# Mutating a minibinder against a GatB/YqeY domain protein

The binder covers a mostly helical surface, where methionines lie among charged side chains, on a GatB/YqeY domain-containing protein from Campylobacterota. All structures and binding changes here are computed, not measured in the lab.

Target sequence: MTITELKKMMIKAKKEDKTKANALMMLVDTAQKLAKEKNEEVTEKHIIEAAKKLAKMAKESIEAGMEEAKKELAIYEEFLPKMLNEEETKKVIEEIINEIGGKNIGEIMKRLKQRGDVDLGLANKIIKSI

Starting 66-residue binder: SREQRERDERIVAETDAEIDRAYEKYRGRGPADYFQEARQRILAKGELPAAVQVLREHMNRYLDEQ

Predicted complex (target, then binder):
Amino acid sequence: MTITELKKMMIKAKKEDKTKANALMMLVDTAQKLAKEKNEEVTEKHIIEAAKKLAKMAKESIEAGMEEAKKELAIYEEFLPKMLNEEETKKVIEEIINEIGGKNIGEIMKRLKQRGDVDLGLANKIIKSI
Amino acid sequence: SREQRERDERIVAETDAEIDRAYEKYRGRGPADYFQEARQRILAKGELPAAVQVLREHMNRYLDEQ
């Protein structure tokens, strides 16, 4: 997914679904700001990071009673990588332990964070149990 | 009821003012900053149905102007 493709999706949505268009407008602007803060061109990495931030805001809004945020969350989740389940997460952790030759929690968590598809809370629980 | 309508009108006026203040605070930075600020202020007050409608109308107007 490129920023140009994302903008095209936003323009198309303006005609049919204002809620989607507004959500995509927020996604484009947030991704651009994240890239600018790092002095980088906008890439899929920034779009994913922006989608994570906006999904968190949508979840908080749902908890506060904002029903409209449920549709926003669904839209942003389409741009997130599918998260590994518990079994898949355990396999990745075991692979990392093999690679580094030990159970250094800080290094394991750093590598898991770089992947982007691991629930770090779940991972922490798994590491503590093995 | 008359009480509910008057409360909703007050919420609408207050929310409108809050969005305008967020816009002035974030002038020239882009929509994510000021709509997120306005949204967080609305959520903190807990007066959601009327305030959310005002926010949606502001976002729709912004989108239409782009």
């Amino acid at each position: 997914m490129t920023i140009t493709e994302l903008k095209k999706m936003m323009i198309k949505a303006k005609k049919e679904d204002k809620t989607k268009a507004n959500a995509l407008m927020m996604l484009v602007d947030t991704a651009q700001k994240l890239a600018k803060e790092k002095n980088e061109e906008v890439t899929e990495k920034h779009i994913i990071e922006a989608a994570k931030k906006l999904a968190k805001m949508a979840k908080e809004s749902i908890e506060a009673g904002m029903e409209e945020a449920k549709k926003e969350l669904a839209i942003y989740e389409e741009f997130l990588p599918k998260m590994l389940n518990e079994e898949e997460t355990k396999k990745v952790i075991e692979e990392i332990i093999n690679e580094i030759g030990g159970k250094n929690i800080g290094e394991i968590m750093k590598r898991l964070k770089q992947r982007g598809d691991v629930d770090l809370g779940l991972a922490n629980k798994i590491i503590k149990s093995i | 009821s008359r009480e509910q309508r008057e409360r909703d009108e007050r919420i609408v006026a207050e929310t409108d003012a809050e969005i305008d203040r967020a816009y002035e605070k974030y002038r020239g930075r882009g929509p994510a900053d000021y709509f997120q600020e306005a949204r967080q202020r609305i959520l903190a007050k807990g007066e959601l149905p009327a305030a959310v409608q005002v926010l949606r109308e502001h976002m729709n107007r912004y989108l239409d102007e782009q």

Every mutation is in the binder. Each mutant is built from and compared with the incumbent, the best design so far.

## R39V

R39, in helix 2, lies against target M57 and M66, hydrogen-bonds to target S61 and forms a salt bridge with target E72. Does R39V bind more tightly than the incumbent?

Result: No, predicted binding is weaker, and no reliable pose emerges. Valine's short, neutral side chain presumably forfeits both polar links.

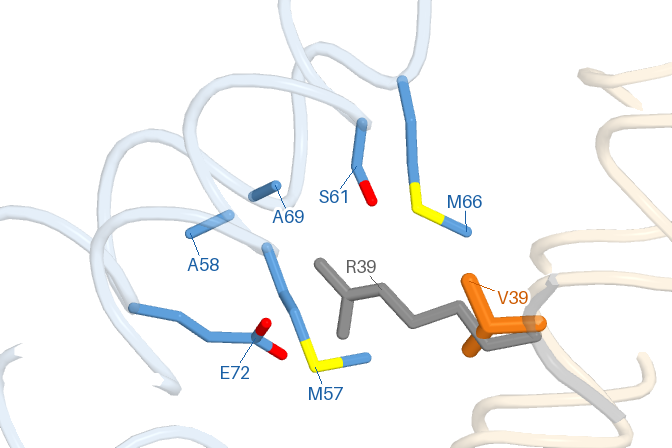
R39V (old side chain gray, new orange) beside target M57, S61, M66 and E72 (blue). These views use one predicted model apiece and draw its polar contacts as dashes; the description keeps to bonds found in a majority of the models.

## R39P+L63M

R39 changes along with L63 in helix 3, which touches target K14, A21 and M25 and makes a backbone hydrogen bond with that lysine. How does this affect the bound state?

Result: It is predicted to be greatly destabilised, leaving the pose uncertain. Proline may distort helix 2, though neither mutation is isolated.

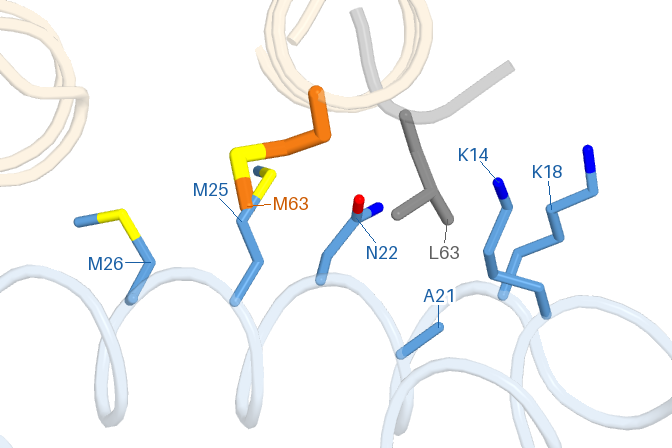
L63M, overlaid on the earlier pose, with target K14, A21 and M25.

## R39H

Histidine replaces the arginine that links target S61 and E72. Would this be a step backward?

Result: Yes, modelled binding worsens, with no dependable pose. Histidine is polar, but probably too short and too seldom charged to replace arginine.

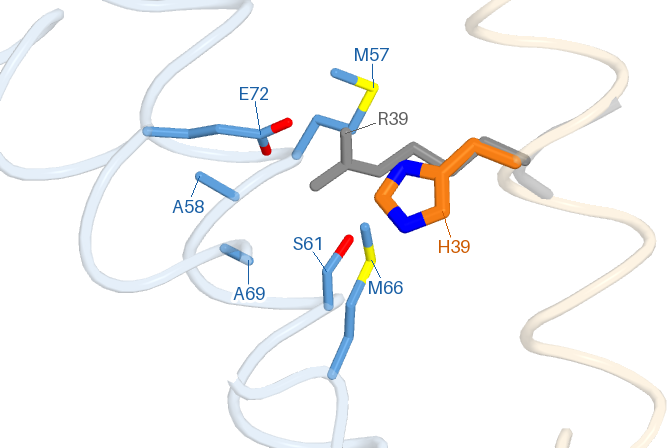
R39H, overlaid on the earlier pose, with target M57, S61, M66 and E72.

## A32R+L48Y

A32, in helix 2, nestles against target M26 and D29, with a backbone hydrogen bond to the latter. Loop residue L48 touches target G65. Is this mutant a poorer binder?

Result: Yes, it is predicted to be far poorer. Its placement is unresolved; arginine may crowd alanine's snug site, but tyrosine could also be responsible.

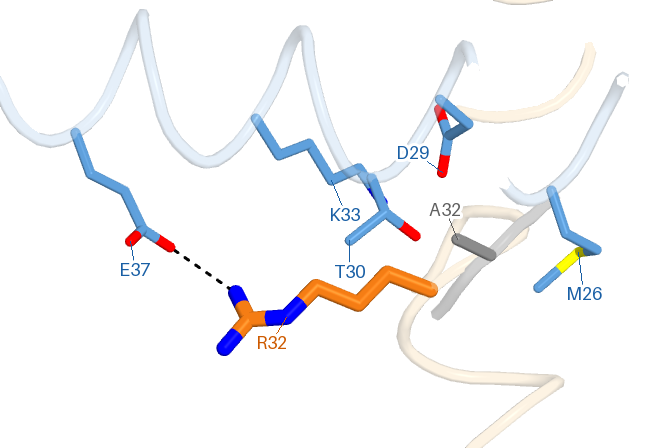
A32R with target M26, D29 and K33.

## R39F+L63N

Phenylalanine replaces the partner of target E72, and asparagine the leucine against target A21 and M25. Does this mutant retain, exceed or fall short of the incumbent's binding?

Result: It falls far short in the prediction, without a trustworthy pose. Losing charge at one site and hydrophobic surface at the other could both matter.

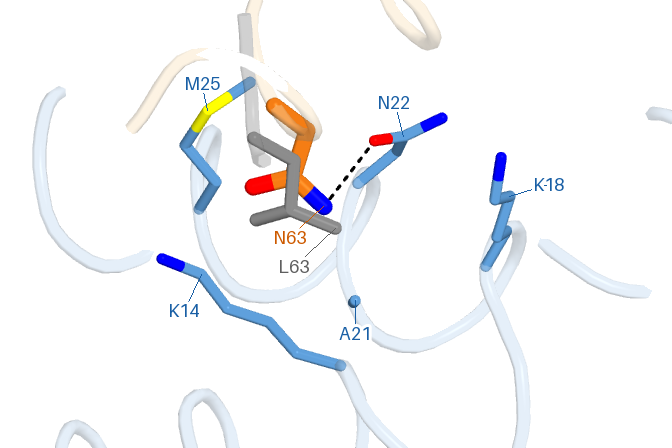
L63N with target K14, A21 and M25.

## A32F+L63S

A32, beside target M26 and D29, gains a ring, while L63, beside target A21 and M25, becomes small and polar. Is binding tighter?

Result: No, it is computed to be weaker, and the new contacts are unknown. Crowding, lost packing or both may be at work.

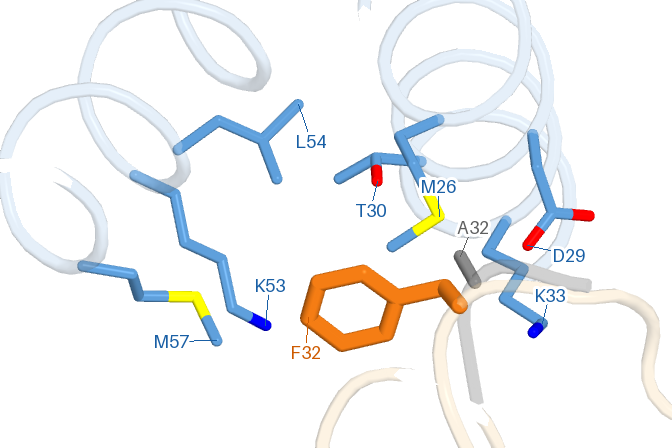
A32F with target M26, D29 and T30.

## P31F

P31, early in helix 2, rests on target M25 and D29. What does phenylalanine here do to the bound state?

Result: The modelled bound state is destabilised, with no clear pose. Compact, rigid proline may suit the start of this helix better than a bulky aromatic group.

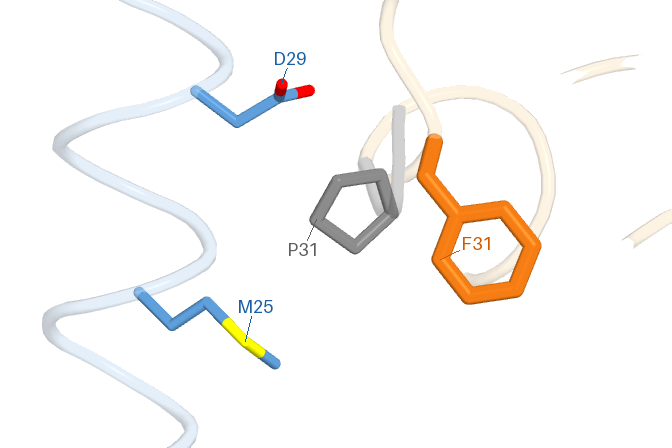
P31F with target M25 and D29.

## L43F+R56W

L43, in helix 2, contacts target S61, A64 and M66. R56, in helix 3, forms a salt bridge with target E68. Would two aromatic replacements be a step backward?

Result: Yes, predicted binding worsens sharply, and the binder cannot be placed reliably. Added bulk or lost charge might explain it.

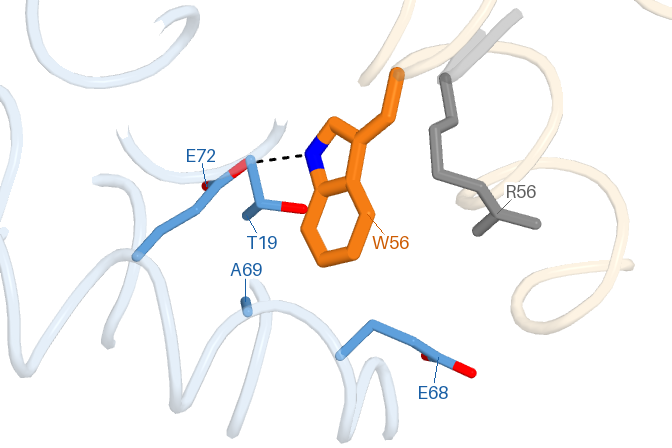
R56W with target T19, E68 and E72.

## L43K+V52L

L43 and the binder's helix 3 residue V52 both lean on target M66. Is the mutant with lysine and leucine here a poorer binder?

Result: Yes, it is expected to be much poorer, and its pose is uncertain. A charge beside methionine may be costly, although the larger leucine could contribute.

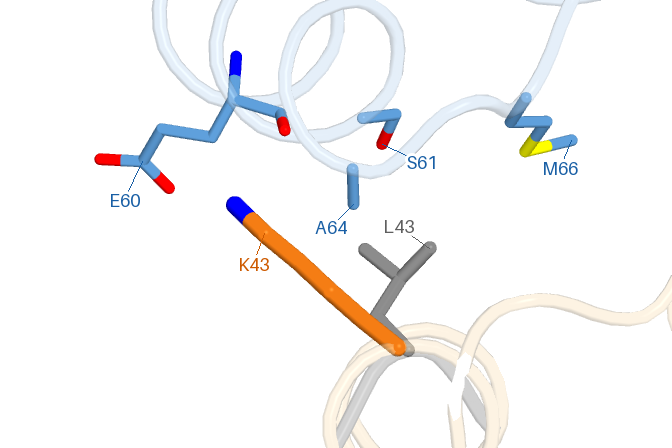
L43K, overlaid on the earlier pose, with target S61, A64 and M66.

## R29N+M59Q

R29, in a loop, grazes target K33, while M59, in helix 3, sits against target N22 and M26. Does this mutant match, exceed or fall short of the incumbent?

Result: It exceeds it in predicted binding and becomes the incumbent. N29 makes no lasting target contact and Q59 only brushes target N22, so the contacts do not explain the gain. Neither mutation can be credited alone.

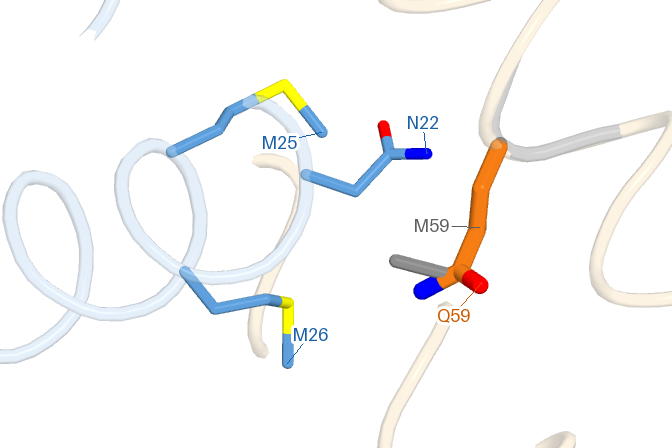
M59Q with target N22, M25 and M26.

## Y62I

Y62, in helix 3, lies against target M25. Does Y62I bind more tightly than the incumbent?

Result: No, computed binding is far weaker. I62 still touches target M25, now joined by binder L63 and Q66, while binder N60 loses its packing against target K18. The broad ring may help seat this end of the helix.

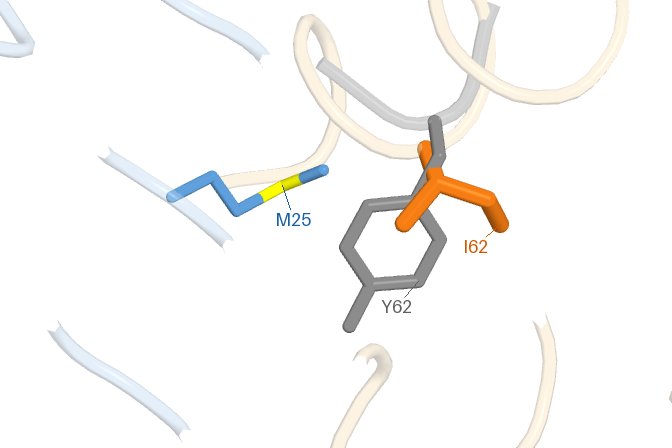
Y62I with target M25.

## E47V

E47, in a loop, has no consistent contact with the target. How does valine here affect the bound state?

Result: It is predicted to be greatly stabilised, and this mutant becomes the incumbent. V47 settles on target A64, G65 and M66, a nonpolar patch that probably suits valine better than charged glutamate. Binder N29 also gains a backbone hydrogen bond to target K33. The gain comes although binder L43 loses target A64, binder L48 loses target G65, and binder R56 gives up its salt bridge to target E68.

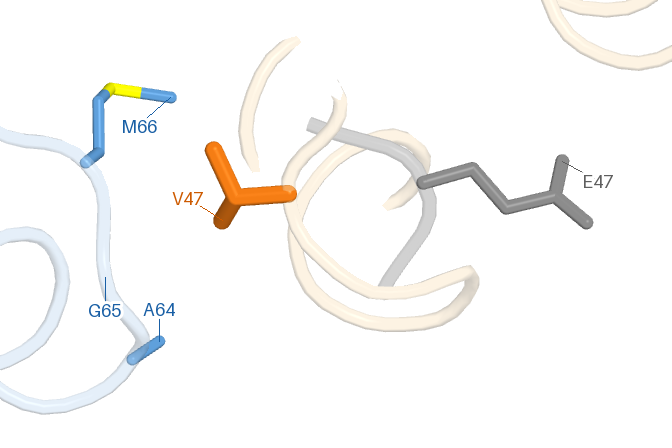
E47V with target A64, G65 and M66.

## D33E+R56Y

D33, in helix 2, forms a salt bridge with target K33, and R56 now hydrogen-bonds to target T19. Would this pair of mutations be a step backward?

Result: Yes, modelled binding worsens greatly. E33 keeps the bridge, and Y56 contacts target M66 and E68 and hydrogen-bonds to target E72. Binder Q59 and L63 add packing too. The lost hydrogen bonds, from binder R56 and N29, may outweigh these additions.

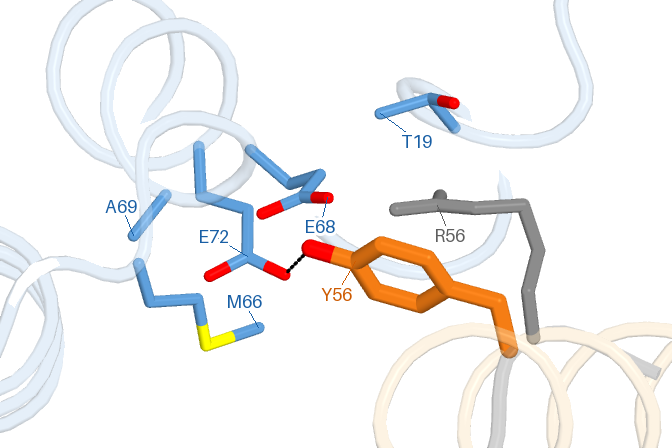
R56Y with target T19, M66, E68 and E72.

## V52K

In the incumbent, V52 rests against target M66 and E68. Is V52K a poorer binder?

Result: Yes, far poorer by prediction. K52 forms a salt bridge with target E68 but leaves target M66. Despite some new packing elsewhere, binder R39 loses target M57 and binder N29 loses its hydrogen bond. An exposed charge pair seems a poor exchange for covering methionine.

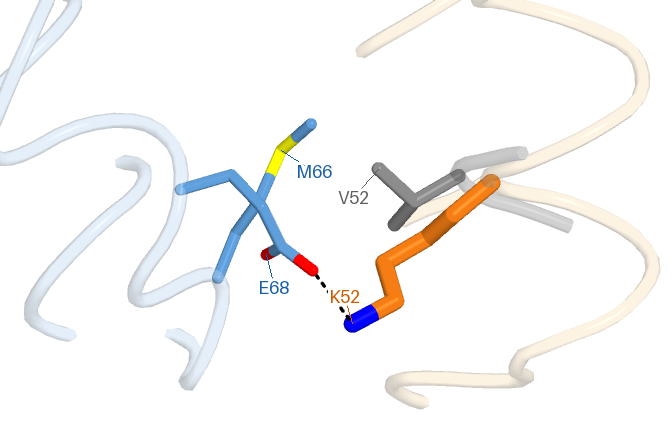
V52K with target M66 and E68.

## G30L

G30, in the loop before helix 2, lightly touches target D29 and K33. Does G30L retain, exceed or fall short of the incumbent's binding?

Result: Predicted binding falls far short, and no reliable pose is found. The turn may need a backbone shape that glycine adopts most easily.

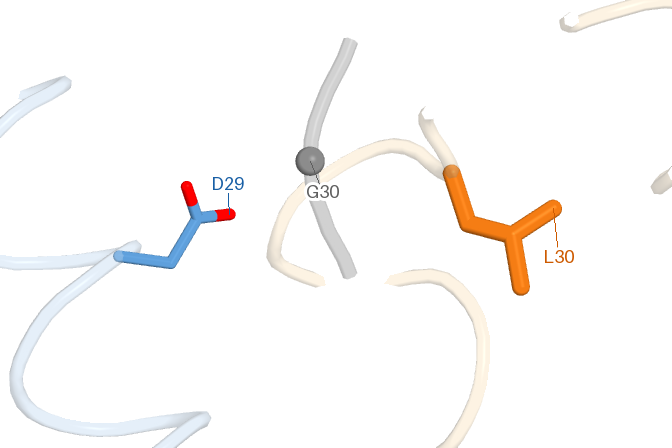
G30L, overlaid on the earlier pose, with target D29.

## G30K+R56H

Lysine replaces the glycine skimming target D29 and K33, and histidine the arginine bonded to target T19. Does this mutant bind more tightly?

Result: No, binding is expected to be weaker. K30 only grazes target D29, and H56 leans on target E68. Binder D33, F35 and Q40 gain packing, but binder N29 loses its hydrogen bond and binder P31 leaves target M25. An altered turn would fit both mutations of G30, though R56H may share the cost.

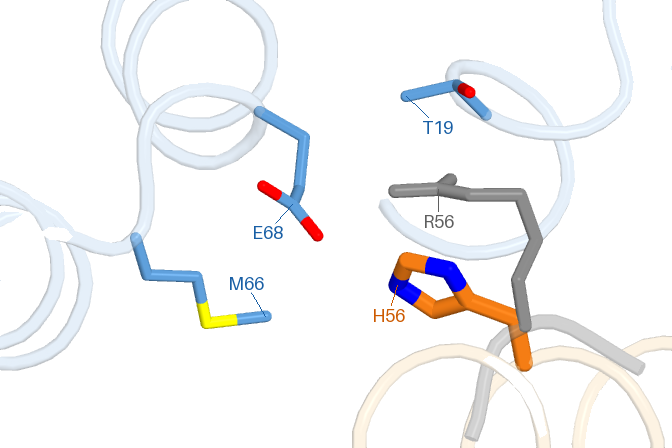
R56H with target T19, M66 and E68.

## What does this target want from a binder?

The best design carries R29N+E47V+M59Q and is predicted to bind far better than the start, with a confidently modelled interface.

Final sequence: SREQRERDERIVAETDAEIDRAYEKYRGNGPADYFQEARQRILAKGVLPAAVQVLREHQNRYLDEQ

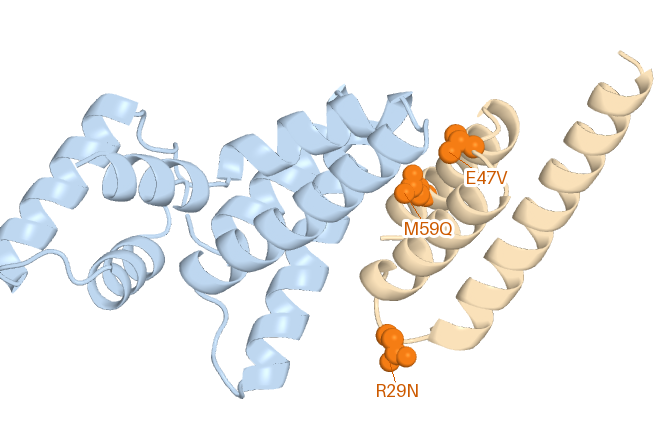
The final complex, with the target pale blue, the binder pale orange and the side chains of R29N, E47V and M59Q as orange spheres.

The predictions favor aliphatic side chains around target M66: binder L43, V52 and V47, the last being the only mutation to help on its own. Beside them, they favor arginine at binder position 39, which spans target M57 and M66 while bonding to target S61 and E72. Neither valine nor histidine replaces it.

Near target M25, M26 and D29, they favor the compact binder run of G30, P31 and A32, with aromatic Y62 on target M25. Binder D33, R56 and L63 also hold the interface and seem worth keeping, as do N29 and Q59, but the evidence for each comes only from double mutants.

The predictions argue against bulk at the start of helix 2, charge in place of the hydrophobic cover on target M66, and trading the ring of binder Y62 for isoleucine. An added salt bridge or extra packing does not by itself mean better predicted binding.